The starting design was an antibody Fv modelled against a KTSC domain-containing protein from Methanoregula sp. It sat on the target mainly through its heavy-chain loops, with the light chain adding a few contacts alongside.

Target sequence: MERQVVKSVILRSAGYDDVMKILEIEFTSGQVYRFSAVPEKIWKGLMQSPEAGKYFSEKIRPKFRSRLVAGSS

Starting design: VH: QVKLVESGGGVVQPGRSLRLSCEASGFTVSLYAMHWVRQAPGKGLEWVAVILYFGDNKYYADSVKGRFTISRDNSKNTVFMQMDSLRAEDTAVYYCHRYSSWNGKPYDYWGQGTLVTVSS VL: DIQMTQSPSTLSASVGDRVTITCRASQFIENRLAWYQQKPGKAPKLLIYKASNLQSGVPSRFSGSGSETHFTLTISSLQPDDVATYYCQEISPNSLTFGQGTKVEIK

All structures and binding outcomes here were computed, not measured. Numbering is sequential along each chain. Antibody residues are marked heavy or light, and all others belong to the target.

In CDR-H3, heavy Trp102 lay against target Gly15, Tyr16, Asp17, Glu24 and Arg34, while heavy Ser101 and heavy Asn103 formed backbone hydrogen bonds with Asp18 and Tyr16, respectively. In CDR-H2, heavy Tyr53 and heavy Phe54 covered Ile22, Arg34, Ser36 and Arg67. Light Lys50 made a salt bridge with Asp18, and CDR-L3 touched Val19 and Met20.

The first variant combined heavy L31Y and heavy A33G in CDR-H1. The leucine had rested on target Val69 and hydrogen-bonded to Arg34 through its backbone, while the alanine grazed Met20. Predicted binding was reduced. The tyrosine kept the old contacts, adding packing against Arg34 and a hydrogen bond to the Val69 backbone. These gains do not explain the decline, a reminder that extra contacts need not make a better design.

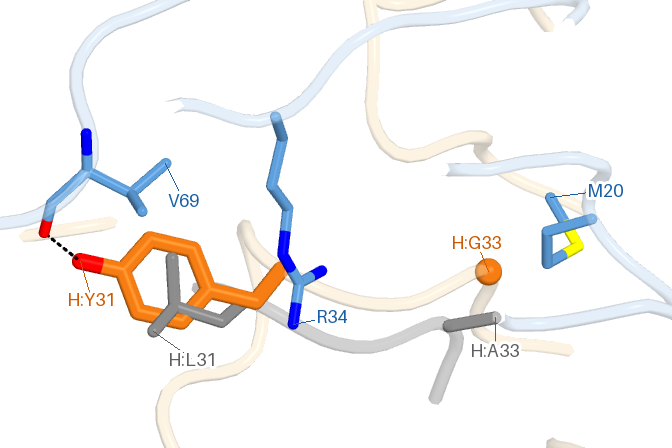
Heavy L31Y and A33G beside target Met20, Arg34 and Val69, with old side chains gray, new ones orange and target residues blue. Only one of the repeated predictions is pictured each time, with dashes for its possible hydrogen bonds; the text follows the consensus of the predictions, so the two can differ.

Heavy F54L was paired with light I91M. The phenylalanine had lain against target Ser36 and Arg67, and the isoleucine against Val19. This variant came out behind in the prediction. Leucine held Ser36 but lost Arg67, and methionine found no lasting partner. An aromatic ring offers an arginine a broad face that leucine lacks, though either lost contact could have been responsible.

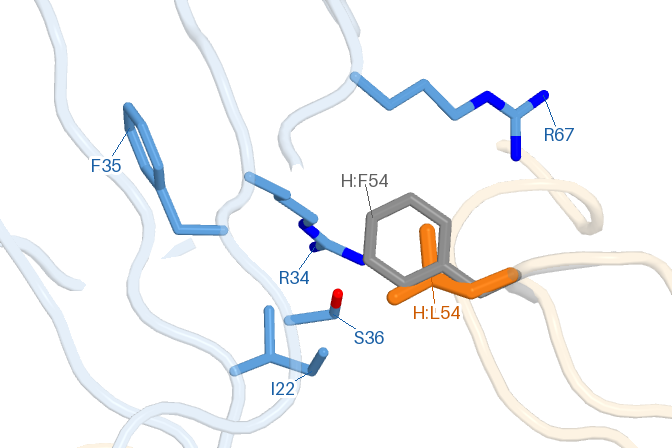
Heavy F54L near target Ile22, Arg34, Ser36 and Arg67.

Light L96W enlarged a CDR-L3 leucine that had no consistent contact with the target. Predicted binding was essentially unchanged, so the starting design remained the parent sequence. The tryptophan reached Val19 and Met20, but covering more of this hydrophobic pair apparently brought little net benefit.

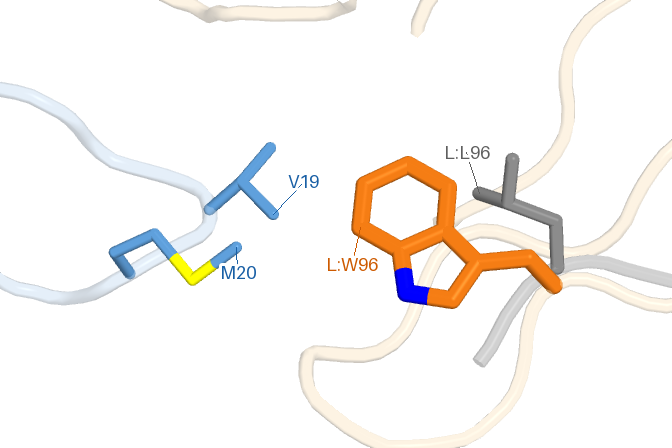
Light L96W beside target Val19 and Met20.

Heavy Y32R and heavy Y99H replaced two tyrosines, the former brushing target Met1 and Arg34 and the latter Val19. The modelled interface deteriorated sharply, and the antibody could not be placed with confidence. A new positive charge near Arg34 may have been repelled, or the rings may have supported their loops, but the two edits cannot be judged separately.

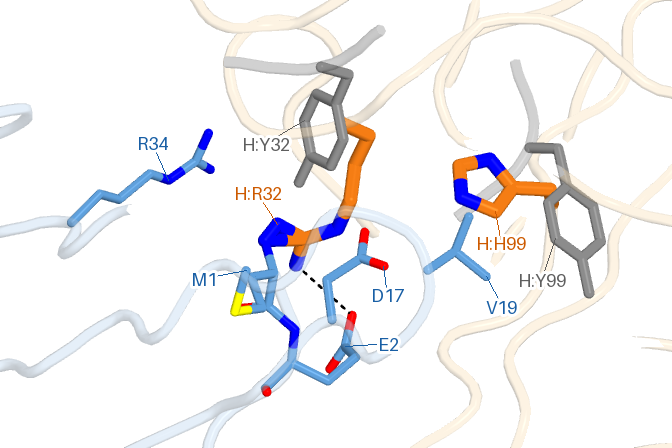
Heavy Y32R and Y99H with target Met1, Glu2, Asp17, Val19 and Arg34.

Heavy A33G was then made alone, removing the methyl group from a residue that skimmed target Met20. Computed binding stayed about level. The glycine had no stable contact, and heavy Tyr53 and heavy Trp102 no longer packed against Arg34. Since this edit was tolerated, heavy L31Y, alone or in combination, was the likelier cause of the first variant's decline.

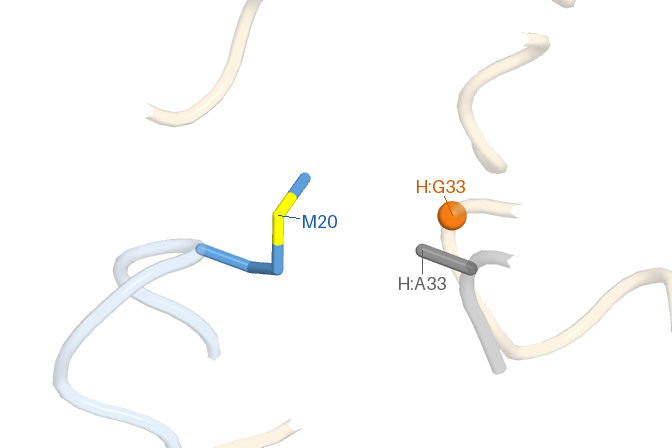
Heavy A33G next to target Met20.

Another variant joined heavy W102Y to light P93A. The tryptophan had spanned target Gly15 to Asp17 as well as Glu24 and Arg34, and the proline had touched Met20. The pair was computed to be strongly unfavorable, and no reliable pose emerged. Tyrosine's smaller ring may not cover the strand surface as the indole did, although losing the proline could also have loosened CDR-L3.

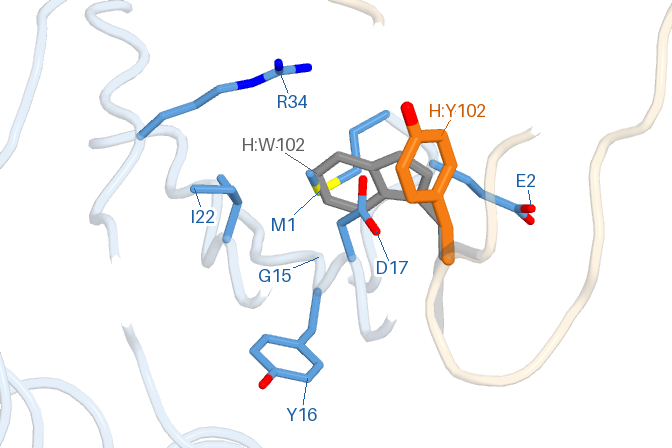
Heavy W102Y among target residues including Gly15, Tyr16, Asp17 and Arg34.

Heavy L52V shortened a CDR-H2 leucine in marginal contact with target Met20. Predicted binding hardly moved, and the edit was not kept. Valine settled against Met20, suggesting that either of these modest aliphatic side chains suits the spot.

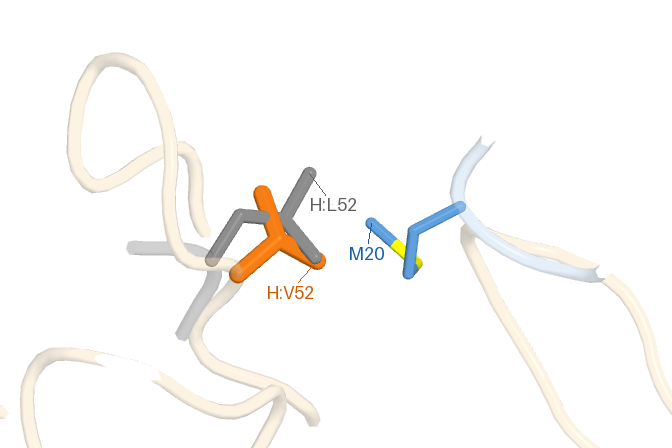
Heavy L52V beside target Met20.

Heavy L31Y returned together with heavy L52Y, replacing the leucine at target Arg34 and Val69 and the one near Met20. Computed binding went down steeply, leaving no trustworthy model of the complex. An aromatic ring may be too bulky at heavy position 52, but heavy L31Y was already suspect and could have shared the blame.

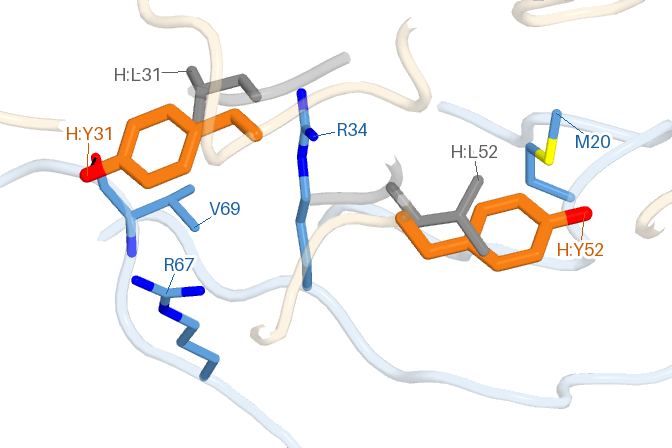
Heavy L31Y and L52Y with target Met20, Arg34, Arg67 and Val69.

Heavy L52F was combined with heavy N103T. While the leucine only grazed target Met20, the asparagine had nestled against Gln4 and Trp43 and bonded to the Tyr16 backbone through both its main chain and its side chain. The variant fell far behind in the prediction, with no dependable pose. Threonine, shorter and branched, probably could not reproduce the amide's hydrogen bond, and bulk at heavy position 52 may again have contributed.

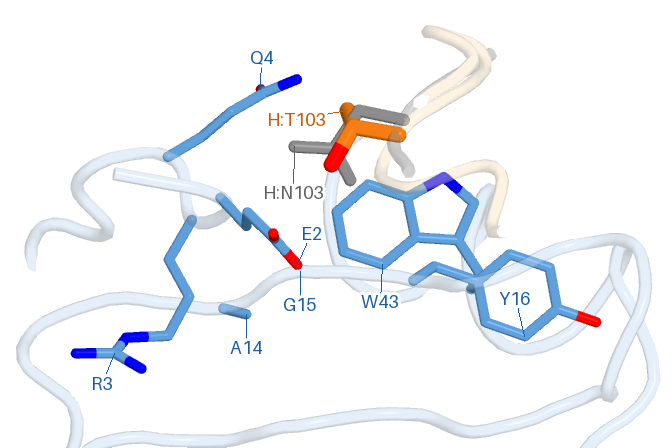
Heavy N103T among target residues including Gln4, Tyr16 and Trp43.

Heavy Y32L and heavy G55E altered two fringe positions, the tyrosine lying just within reach of target Met1 and Arg34 and the glycine of Arg67. Predicted binding was improved, and this became the parent sequence. Leucine packed against Met1, while glutamate still only brushed Arg67. Heavy Trp102 exchanged its Arg34 contact for a hydrogen bond to the Glu2 backbone, but that had also happened in variants that gained nothing. Better hydrophobic fit at Met1 and a negative charge near target arginines are both plausible reasons.

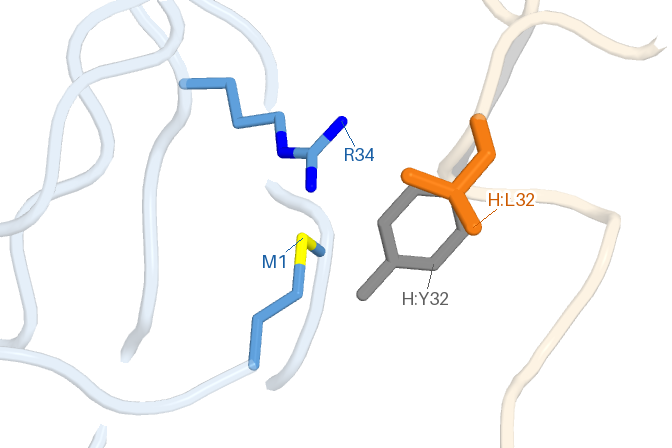
Heavy Y32L with target Met1 and Arg34.

On this parent sequence, heavy L52D and heavy N103R introduced two charges. The leucine now rested on target Met20, and the asparagine bonded to the Glu2 and Tyr16 backbones beside Gln4 and Trp43. The modelled interface deteriorated badly. Aspartate scarcely met Met20, arginine retained only Gln4, and heavy Ser101 lost its backbone bond to Asp18. The long arginine likely disturbed the seating of CDR-H3, and a carboxylate is a poor partner for methionine.

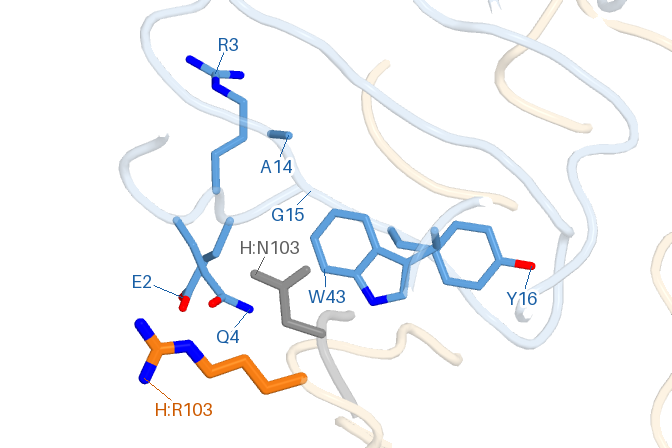
Heavy N103R among target residues including Glu2, Gln4, Tyr16 and Trp43.

Heavy L31E came with heavy S100T. The leucine still contacted target Arg34 and Val69, whereas the serine made only glancing contact with Asp17. Computed binding went up, and both edits entered the parent sequence. Glutamate gave up the leucine's contacts and merely skimmed Met1, but threonine hydrogen-bonded to Asp17. Heavy Tyr53 also bonded to Asp17 and reached Met20, and light Lys50 gained a salt bridge with Glu40. This polar network probably outweighed the losses, though neither edit can be credited alone.

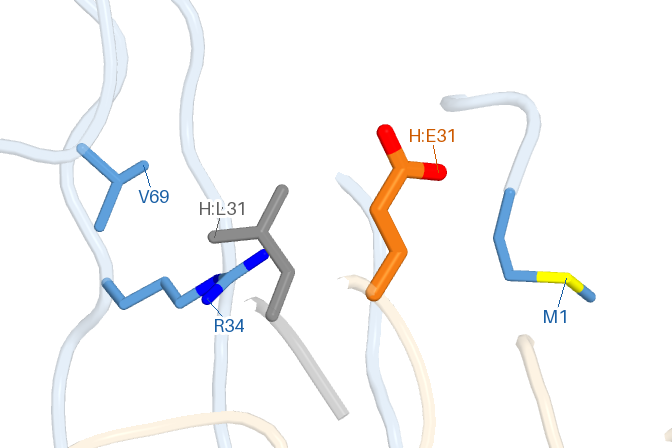
Heavy L31E near target Met1, Arg34 and Val69.

Heavy Y53W and light I91L followed. The tyrosine had bonded to target Asp17 while lying against Met20, Ile22 and Arg34, and the isoleucine had touched Val19. The combination was computed to be unfavorable. Leucine preserved the Val19 contact, whereas tryptophan traded Asp17 and Met20 for Arg67 and Val69, and heavy Phe54 lost Met20 and Ile22. The missing hydroxyl and the shifted CDR-H2 packing seem the likelier causes.

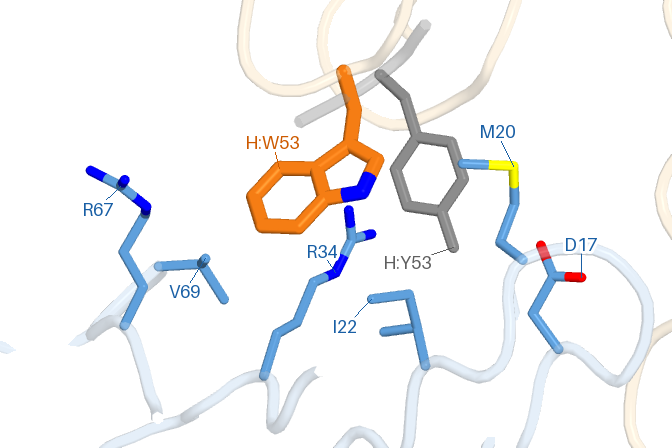
Heavy Y53W with target Asp17, Met20, Ile22, Arg34, Arg67 and Val69.

Heavy N103D changed an asparagine that bonded to the target's Tyr16 backbone and leaned on Trp43. Predicted binding was greatly reduced. Aspartate kept the main-chain pairing and found hydrogen bonds to Gln4 and Trp43, but the side-chain bond to Tyr16 vanished, and heavy Trp102 came away from Tyr16 and Glu24. Despite their similar shapes, asparagine can donate a hydrogen bond to a backbone carbonyl and charged aspartate cannot, which probably explains much of the loss.

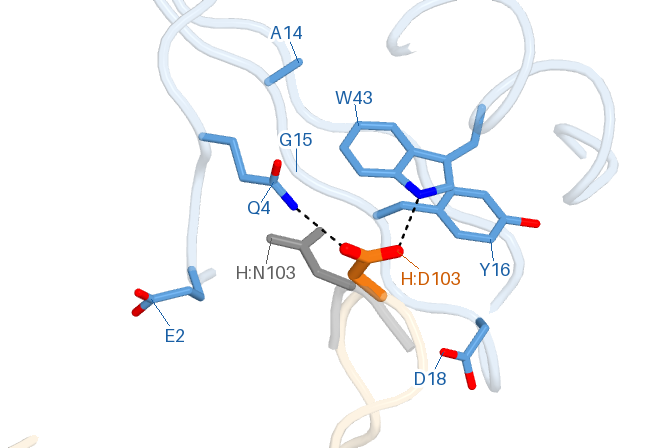
Heavy N103D among target residues including Gln4, Tyr16, Asp18 and Trp43.

Heavy G104A added a methyl group to a CDR-H3 glycine that lightly touched target Asp18. Computed binding dropped sharply, and no convincing pose was found. Glycine can adopt backbone angles that are costly for other residues, so the loop may need it to turn, or there may simply be no room for a side chain.

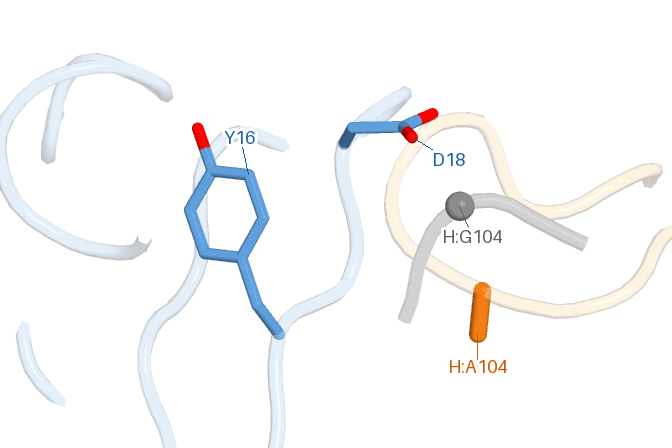
Heavy G104A laid onto the pose of the parent sequence, beside target Tyr16 and Asp18.

Heavy L32Q put a polar side chain in place of the leucine resting on target Met1. It came out ahead in the prediction and was carried forward. Glutamine made only faint contact with Met1, while heavy Phe54 left Met20 and packed against Arg34, Ser36 and Arg67. The benefit may therefore have been indirect, through the seating of CDR-H2. It also suggests that Met1 packing was not essential to the earlier gain involving this position.

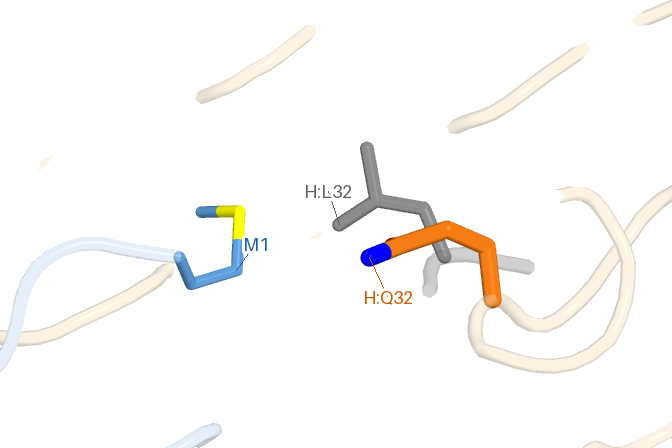
Heavy L32Q beside target Met1.

Heavy N57D was paired with light P93I. The asparagine had no persistent target contact, and the proline by now only skirted Val19 and Met20. Predicted binding was about the same, so the parent sequence stood. Aspartate remained unengaged and isoleucine packed against Met20, where added light-chain contact again seemed to count for little.

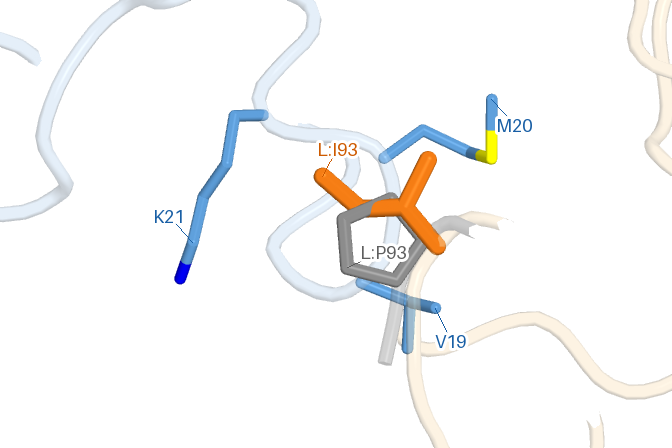
Light P93I near target Val19, Met20 and Lys21.

The best design carried heavy L31E, Y32Q (by way of leucine), G55E and S100T, with the light chain untouched. Its predicted binding was far better than that of the start, and its confidently modelled interface included a salt bridge from heavy Glu55 to target Arg65.

Final design: VH: QVKLVESGGGVVQPGRSLRLSCEASGFTVSEQAMHWVRQAPGKGLEWVAVILYFEDNKYYADSVKGRFTISRDNSKNTVFMQMDSLRAEDTAVYYCHRYTSWNGKPYDYWGQGTLVTVSS VL: DIQMTQSPSTLSASVGDRVTITCRASQFIENRLAWYQQKPGKAPKLLIYKASNLQSGVPSRFSGSGSETHFTLTISSLQPDDVATYYCQEISPNSLTFGQGTKVEIK

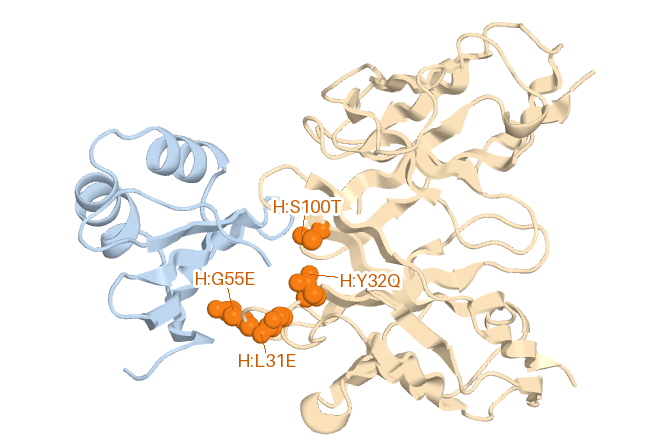
The whole final complex, with the target pale blue, the antibody pale orange and side chains that differ from the start as orange spheres.

The predictions favor a binder whose CDR-H3 fits closely along target Gly15 to Asp18. That meant heavy Thr100 and heavy Ser101 offering hydroxyls to Asp17 and Asp18, heavy Trp102 spreading a broad ring over the strand, heavy Asn103 presenting an amide to the Tyr16 backbone, and heavy Gly104 staying small. The evidence is firmest for the last two, where single edits were very costly.

Around this core, the models favor a modest aliphatic residue at heavy position 52 against Met20, heavy Tyr53 bonding to Asp17, and aromatic heavy Phe54 against Arg34 and Arg67. The best design also had polar residues at heavy positions 31 and 32, light Ile91 on Val19, and complementary charges at heavy Glu55 and light Lys50. Extra light-chain bulk against Val19 and Met20 brought no predicted gain. The clearest things to avoid are a charge at heavy position 103 and a side chain at heavy position 104. Rings or a charge at heavy position 52, tyrosine at heavy position 31, arginine at heavy position 32 and replacement of the aromatics at heavy positions 53, 54, 99 and 102 also look unfavorable, though each was seen only alongside another edit.